Designing a minibinder for the lectin domain of beta-galactosidase 14

A cysteine in a surface loop, lying beside a beta strand, marks this site on the SUEL-type lectin domain of Arabidopsis thaliana beta-galactosidase 14. Every structure and outcome here is a model's prediction, not a laboratory measurement.

Target sequence: KDMRLKAVMRCPPEKQMVEVQFASFGDPTGTCGNFTMGKCSASKSKEVVEKECLGRNYCSIVVARETFGDKGCPEIVKTLAVQVKCE

Starting binder, 74 residues: GKKAYVLIDKEEKTVGYELYVGGIEARKLFPDLKTEEEFKKAVKEIAKEALEAIASHGLEEEFKDLVEKLKKIL

Backbone model:
């Protein structure tokens, strides 16, 4: 079993993820619809989410520095914020 | 469908929220909380952010039980 935290993204039945509108592993601020990227965002955050989720009804992303090729800010608590469009 | 959900897991020290509305799925997670102080701060932060998200989408009545719980956290 995998003990690592996963971000599960899921669309309603018969819909799939067609666009990643926001993705940041780092220090995002704001709330859904209004997320803003901070200084500590892993540069490949959006690419990682797109690769795992586009064209799918369901995806699962391990939320760890290794997943995103994390580039720094070792002293902060990093968070993941993701916003996708389902169609 | 619409969905609003808040995760507060003291055992795993993880917190976050999920919102689905208007065809948009959004999620925020704090995965790497190491201390009780970090956890308590993240809980307050997530409660505030979730309330703002629900309010900005006009969903307070639809999720009123969740809204009431989140206000008690703050």
């Amino acid at each position: 079993k995998d003990m690592r935290l996963k971000a599960v993204m899921r669309c309603p039945p018969e819909k799939q993820m067609v666009e990643v509108q926001f993705a940041s592993f780092g220090d995002p601020t704001g709330t859904c619809g209004n997320f803003t990227m901070g200084k500590c965002s892993a540069s490949k955050s959006k690419e990682v989410v797109e690769k795992e989720c586009l064209g799918r009804n369901y995806c699962s992303i391990v939320v760890a520095r290794e997943t995103f090729g994390d580039k720094g800010c070792p002293e902060i608590v990093k968070t993941l914020a993701v916003q996708v469009k389902c169609e | 469908g619409k969905k609003a959900y808040v995760l507060i897991d003291k055992e795993e020290k993880t917190v976050g929220y999920e919102l689905y509305v208007g065809g948009i799925e959004a999620r925020k997670l704090f995965p790497d909380l190491k201390t009780e102080e970090e956890f308590k701060k993240a809980v307050k932060e997530i409660a505030k952010e979730a309330l703002e998200a629900i309010a900005s989408h006009g969903l307070e009545e639809e999720f009123k039980d969740l809204v009431e719980k989140l206000k008690k956290i703050l």

The binder's third strand, positions 24 to 30, pairs with the target through backbone hydrogen bonds to target L80, V82 and V84. Its second strand and first helix meet the loop carrying target C32. Below, residues belong to the binder unless marked as the target's, and each design is built on and compared with the best design so far.

What happens with R to A at position 27? The arginine rests against target A7 and M9 and hydrogen bonds to the backbone of target V8.

Prediction: The design probably comes out behind, and arginine stays. Alanine keeps only the backbone bond to target V82, and may be too small to cover this patch.

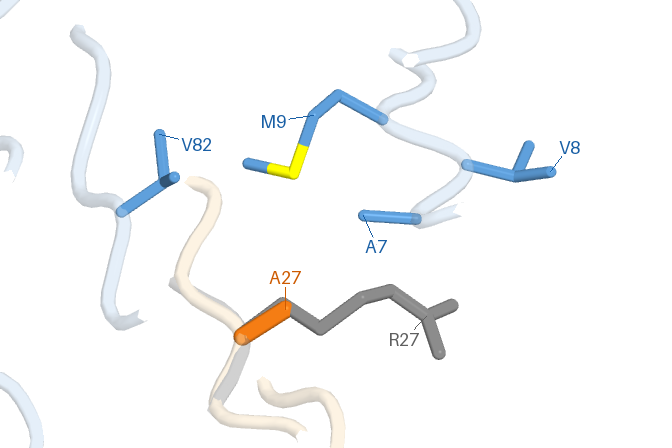
R to A at position 27, with the old side chain gray, the new one orange, and target A7, V8, M9 and V82 blue. Each close-up shows one of several predicted models, with close polar atoms joined by dashes; a bond that most other predictions lack is treated as absent in the text.

What about F to L at position 30 and D to M at position 32? F30 lies against target T79, while D32 grazes target V77.

Prediction: Binding is far less likely, by the model, and both are dropped. The binder cannot be placed reliably, so no contacts explain the loss.

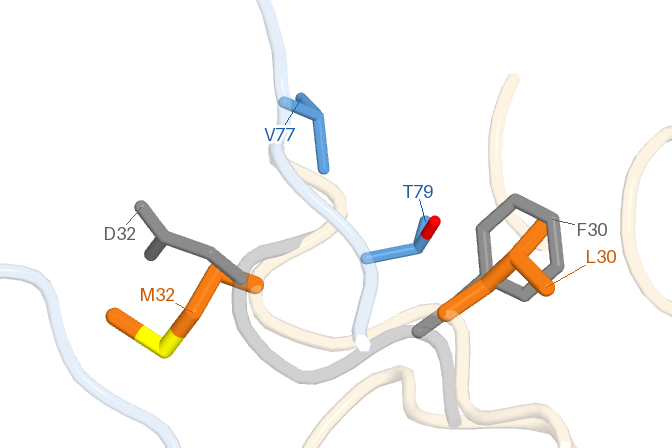
F to L at position 30 and D to M at position 32, with target V77 and T79.

How does R to V at position 27 fare? It replaces the same arginine, which touches target A7, V8 and M9.

Prediction: Valine comes out ahead and is carried forward. It keeps the contact with target M9 and the backbone bond to target V82, while K28 gains target T79. A branched, nonpolar side chain likely suits the strand and covers the methionine as alanine cannot.

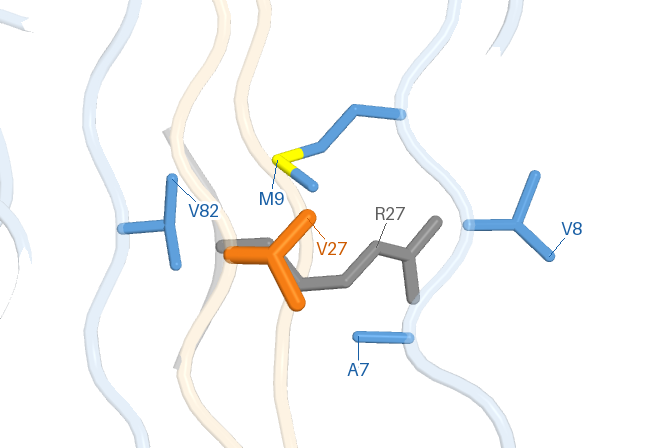
R to V at position 27, with target A7, V8, M9 and V82.

What follows from S to K at position 56, where the serine brushes target C32 from the first helix?

Prediction: The two designs come out about level, and serine stays. Lysine reaches target G33 and H57 bonds to the backbone of target C32, but added contacts need not bring a gain.

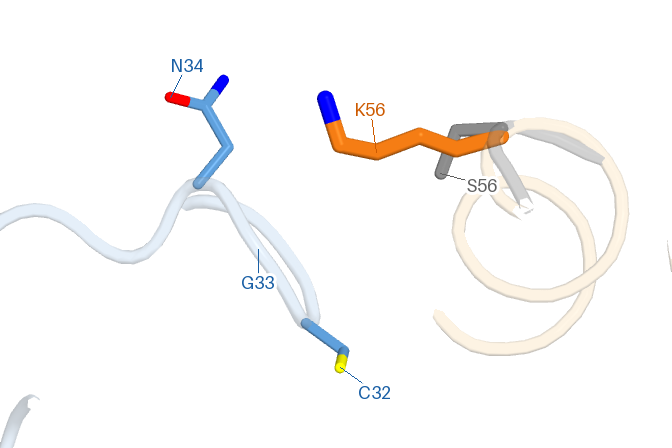
S to K at position 56, with target C32, G33 and N34.

What does K to Y at position 34 do? This loop lysine has no lasting contact with the target.

Prediction: The design falls slightly behind and is set aside. Tyrosine makes no lasting contact either, leaving the dip unexplained.

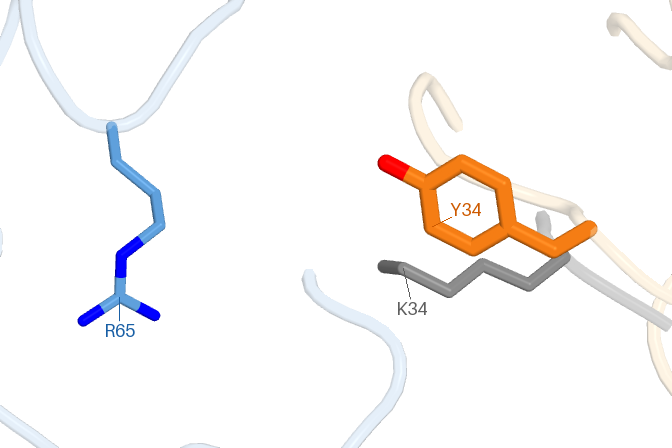
K to Y at position 34, with target R65.

How about V to S at position 27 with E to K at position 52? V27 sits against target M9, and E52 skims target T31.

Prediction: By the model, this design is less likely to bind, and neither replacement is kept. Serine still meets target M9, and lysine settles against target T31. A polar serine may cover the methionine poorly, though either replacement could be responsible.

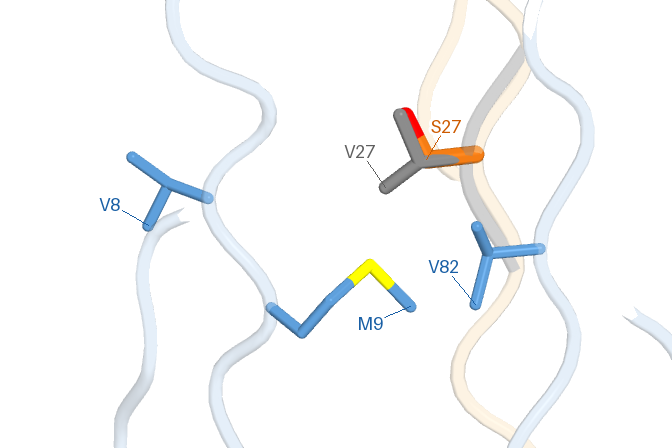
V to S at position 27, with target V8, M9 and V82.

What comes of L to Y at position 7, F to Y at position 30 and S to K at position 56? L7 makes no stable contact, F30 touches target V77 and T79, and S56 grazes target C32.

Prediction: Binding is about as likely as before, so none is adopted. K56 reaches target G33 and N34, Y7 stays clear, and Y30 keeps only target T79. Gains and losses may cancel.

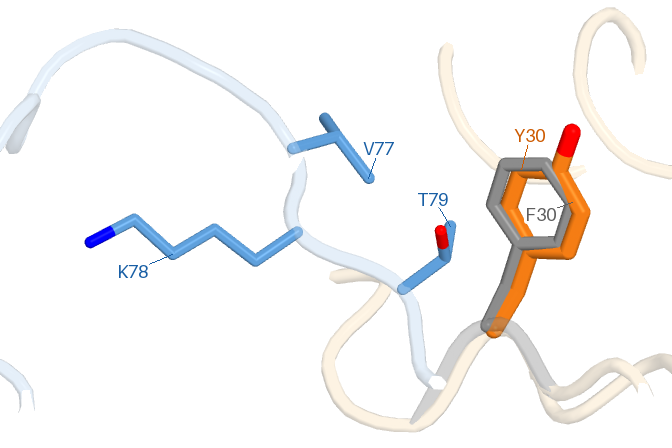
F to Y at position 30, with target V77, K78 and T79.

And L to Y at position 7, T to E at position 14 and H to Y at position 57? L7 is off the interface, T14 touches target L5, and H57 leans on target C32.

Prediction: This comes out slightly ahead and becomes the best design so far. E14 contacts target L5, Y7 brushes it, and Y57 lies against target C32. The larger ring may cover the cysteine better, but its share is not isolated.

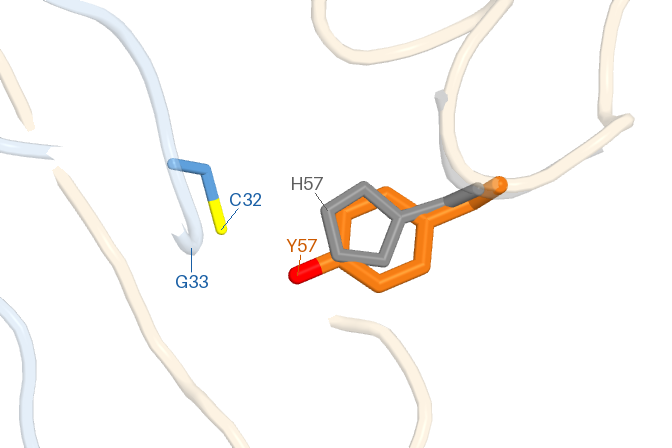
H to Y at position 57, with target C32 and G33.

What happens with G to M at position 1, F to Y at position 30 and E to T at position 45? Only F30 has steady contacts, with target V77 and T79.

Prediction: The design is more likely to bind, by the model, and all three carry forward. M1 reaches target P12, Y30 keeps both neighbours, and T45 stays off the interface. The new nonpolar contact with proline is one plausible cause.

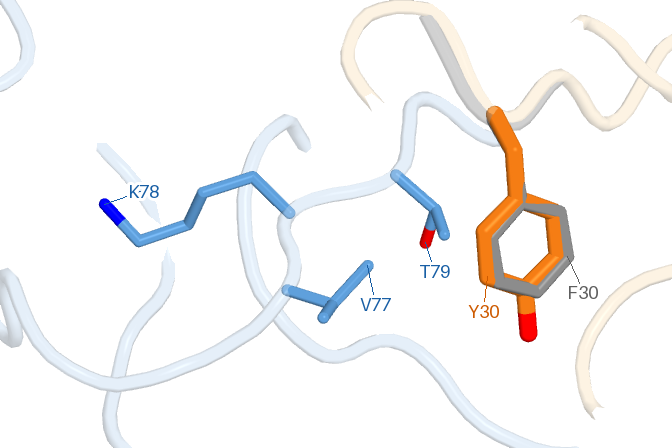
F to Y at position 30, with target V77, K78 and T79.

How do Y to K at position 17, E to S at position 18 and L to Q at position 29 fare? Y17 bonds to the backbone of target C32, E18 skims target V8, and L29 covers target L5 and A7.

Prediction: They come out behind and are discarded. K17 bonds to target T31 instead, S18 makes no lasting contact, and Q29 trades target L5 for target V63. Placing a polar amide in this nonpolar patch may contribute.

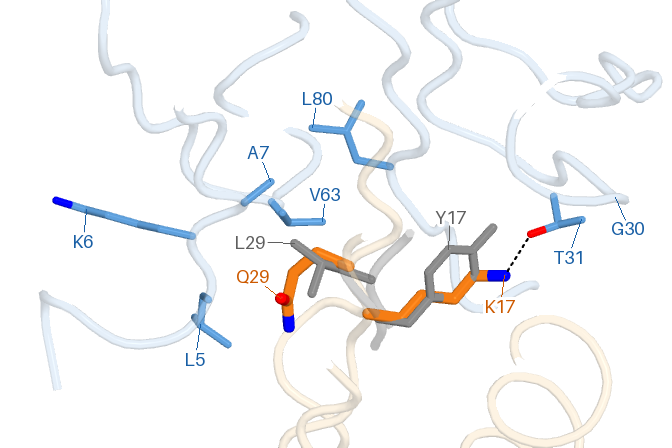
L to Q at position 29 and Y to K at position 17, with target L5, A7, T31, V63 and L80.

What about Y to V at position 57, where the ring rests on target C32?

Prediction: Valine leaves the design behind in the prediction, so tyrosine stays. V57 has no lasting target contact, which suggests it is too small to span the gap from helix to cysteine as a ring does.

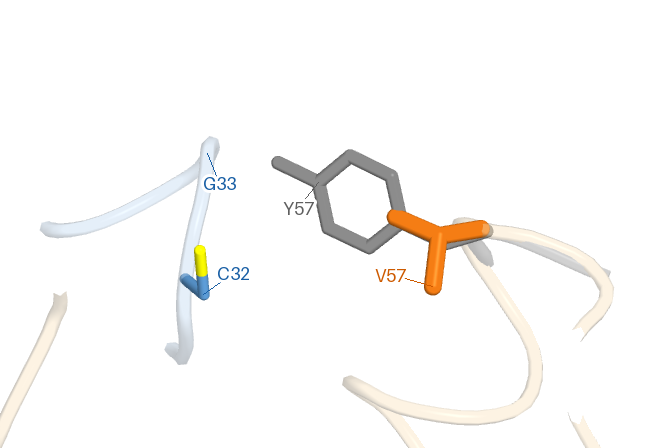
Y to V at position 57, with target C32 and G33.

What does A to F at position 26 do? This alanine in the pairing strand touches target C32 and Q83.

Prediction: The result is about even, and alanine remains. Phenylalanine adds target G33, but Y17 and K28 lose their bonds to the backbone of that loop. The ring seems to fit at some cost to its neighbours.

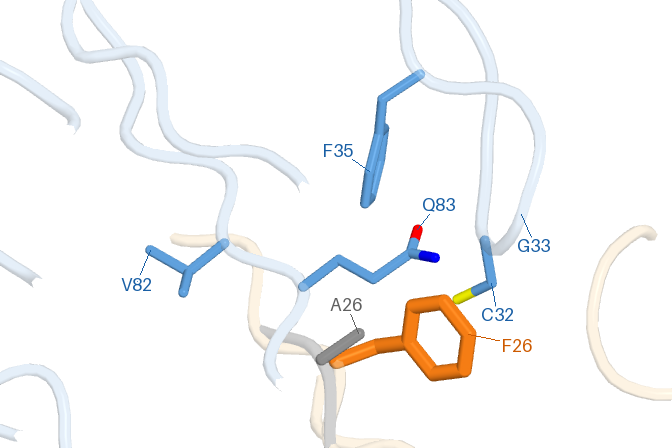
A to F at position 26, with target C32, G33, F35 and Q83.

What follows from E to N at position 25, A to F at position 53 and Y to M at position 57? E25 lies against target M9 and V84, A53 grazes target T31 and C32, and Y57 covers that cysteine.

Prediction: The model finds binding far less likely, and none is retained. N25 keeps its hydrogen bonds but no longer rests against target V84. F53 meets target C32 while M57 and L19 lose it, so the new ring may displace useful contacts.

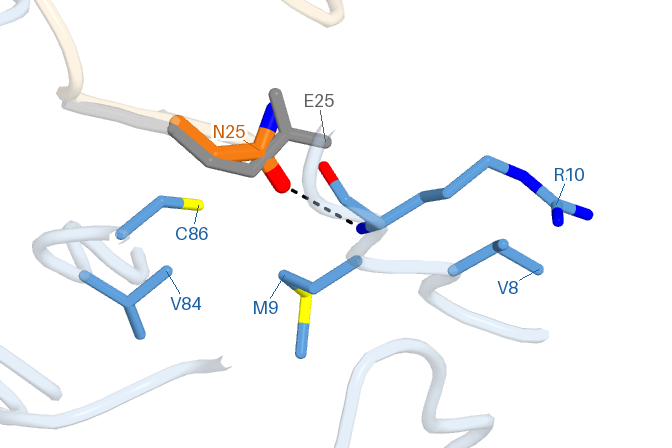
E to N at position 25, with target M9, R10 and V84.

How about E to D at position 38, Y to S at position 57 and E to K at position 62? E38 touches target V77, Y57 touches target C32, and E62 has no steady partner.

Prediction: This design comes out behind and is dropped. None of the new side chains holds a target contact. Losing the ring at 57 is a likely contributor, given the result with valine there.

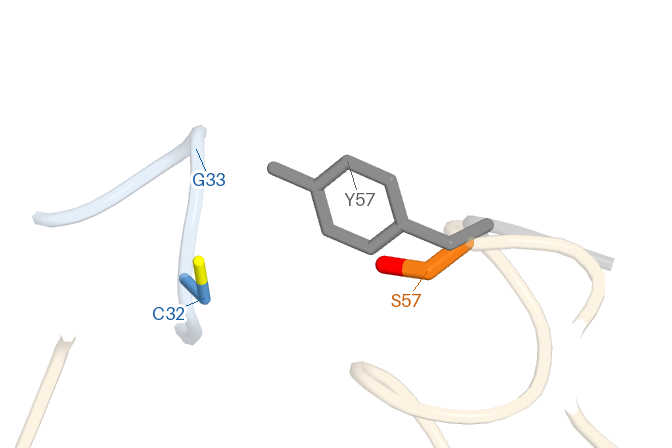
Y to S at position 57, with target C32 and G33.

What comes of Y to L at position 17, Y to S at position 20 and K to G at position 28? Y17 bonds to the backbone of target C32, Y20 covers target P12 and C86, and K28 bonds to the backbone of target P28 and touches target A81.

Prediction: The design falls far behind and is not kept. No reliable arrangement of the complex emerges. Removing several contacts while putting flexible glycine in the pairing strand could explain this.

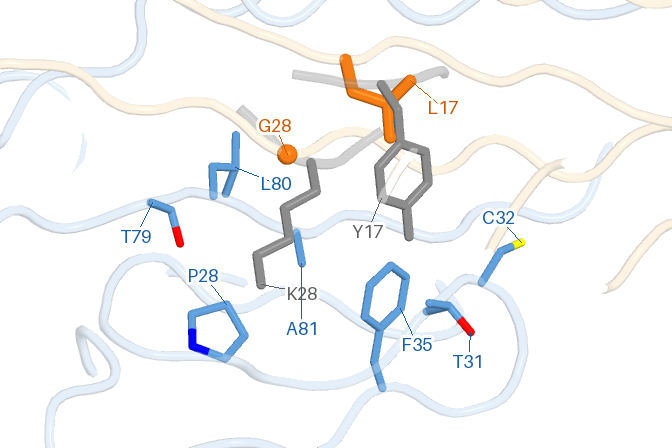
K to G at position 28 and Y to L at position 17, with target P28, T31, C32 and A81.

And I to T at position 24 with E to M at position 38? I24 rests on target Q83, and E38 on target V77.

Prediction: The design comes out roughly level, and neither replacement is adopted. Both new residues keep those partners, suggesting some tolerance in polarity here.

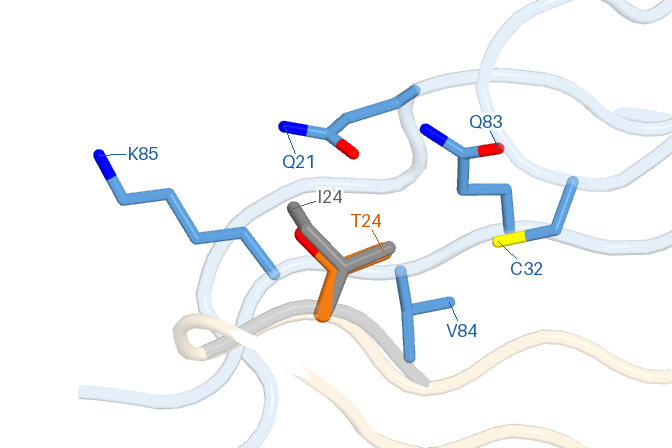
I to T at position 24, with target Q21, Q83 and K85.

What happens with S to K at position 56 and V to I at position 67? S56 brushes target C32, while V67, in the second helix, is off the interface.

Prediction: Binding is slightly more likely, by the model, and both carry forward. K56 meets target G33, Y17 and E49 gain hydrogen bonds to target T31, and I67 makes no lasting target contact. Lysine alone made little difference earlier, so the gain may depend on I67 or on the replacements adopted in between.

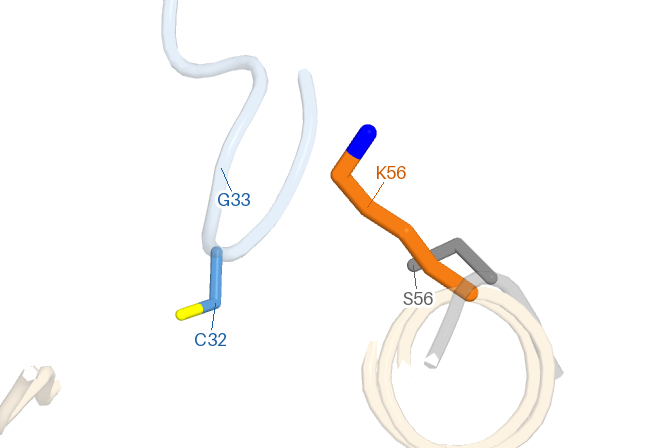
S to K at position 56, with target C32 and G33.

What about V to S at position 27, Y to L at position 30 and Y to S at position 57? V27 sits against target M9 and V82, Y30 against target V77 and T79, and Y57 against target C32.

Prediction: By the model, the design is far less likely to bind, and it is set aside. S27 keeps only its backbone bond to target V82, L30 loses target V77, and S57 no longer holds the cysteine. Shrinking three side chains at once probably strips too much contact surface.

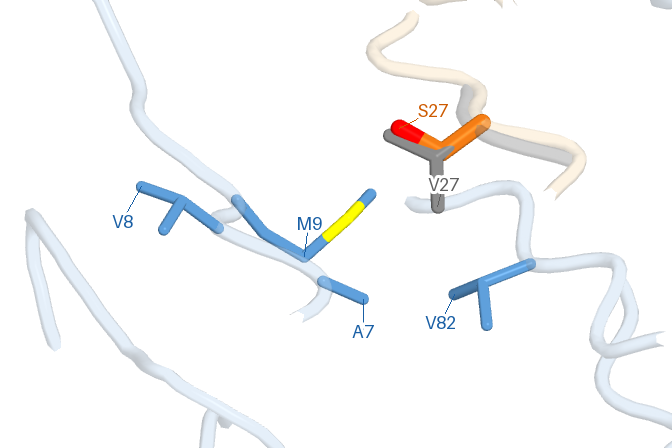
V to S at position 27, with target A7, V8, M9 and V82.

How do Y to R at position 7, E to L at position 14 and E to W at position 38 fare? Y7 and E14 both lie against target L5, and E38 against target V77.

Prediction: They come out far behind and are discarded. L14 and W38 keep their partners, but R7 loses target L5. L19, V27 and Y30 also lose contacts, hinting at a wider shift that cannot be assigned to one replacement.

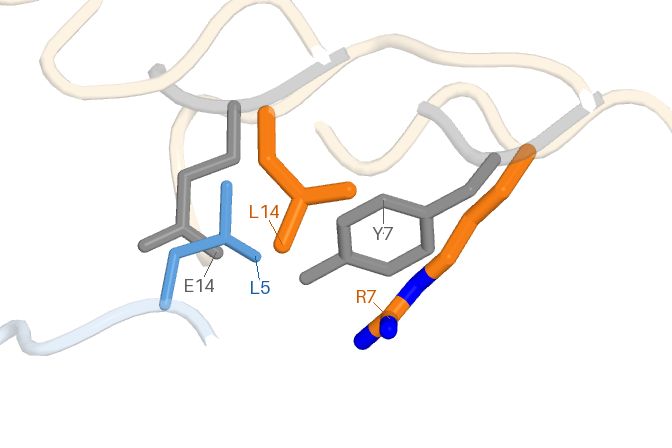
E to L at position 14 and Y to R at position 7, with target L5.

The best design overall is the one that adds K56 and I67 to the earlier M1, Y7, E14, V27, Y30, T45 and Y57. It comes out far ahead of the starting binder in the prediction, and the model is confident of its interface.

Final binder: MKKAYVYIDKEEKEVGYELYVGGIEAVKLYPDLKTEEEFKKAVKTIAKEALEAIAKYGLEEEFKDLIEKLKKIL

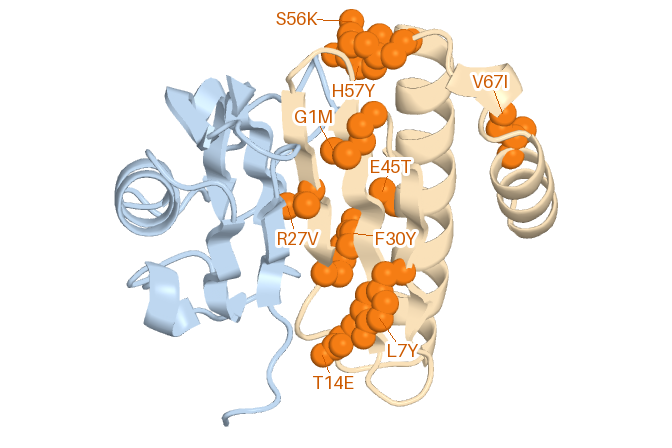
The whole final complex, with the target pale blue, the binder pale orange, and the side chains that differ from the start as orange spheres.

The predictions favor a binder strand that pairs with the backbone of target V84, V82 and L80 through positions 25, 27 and 29. Along it, the clearest preference is for a branched, nonpolar valine at 27, against target M9 and V82. They also favor an aromatic ring at 57 over target C32, a contact that valine, serine and methionine all lose.

Other preferences are less certain, because they come from replacements made together. The favored designs keep glutamate at 25 against target M9 and V84, leucine at 29 over target L5 and A7, and phenylalanine or tyrosine at 30 beside target V77 and T79. Y17 and K28 hydrogen bond to the cysteine's loop, while L19 and K56 lie against it. At the edges, M1 and Y20 cover target P12, and Y7 meets target L5.

The predictions argue against alanine or serine at 27 and against losing the ring at 57. Designs with glycine at 28, glutamine at 29, leucine at 30 or a bulky ring at 53 also come out behind, though none of these is tried alone. Positions 24 and 26 appear more forgiving, and an extra contact by itself does not promise better predicted binding.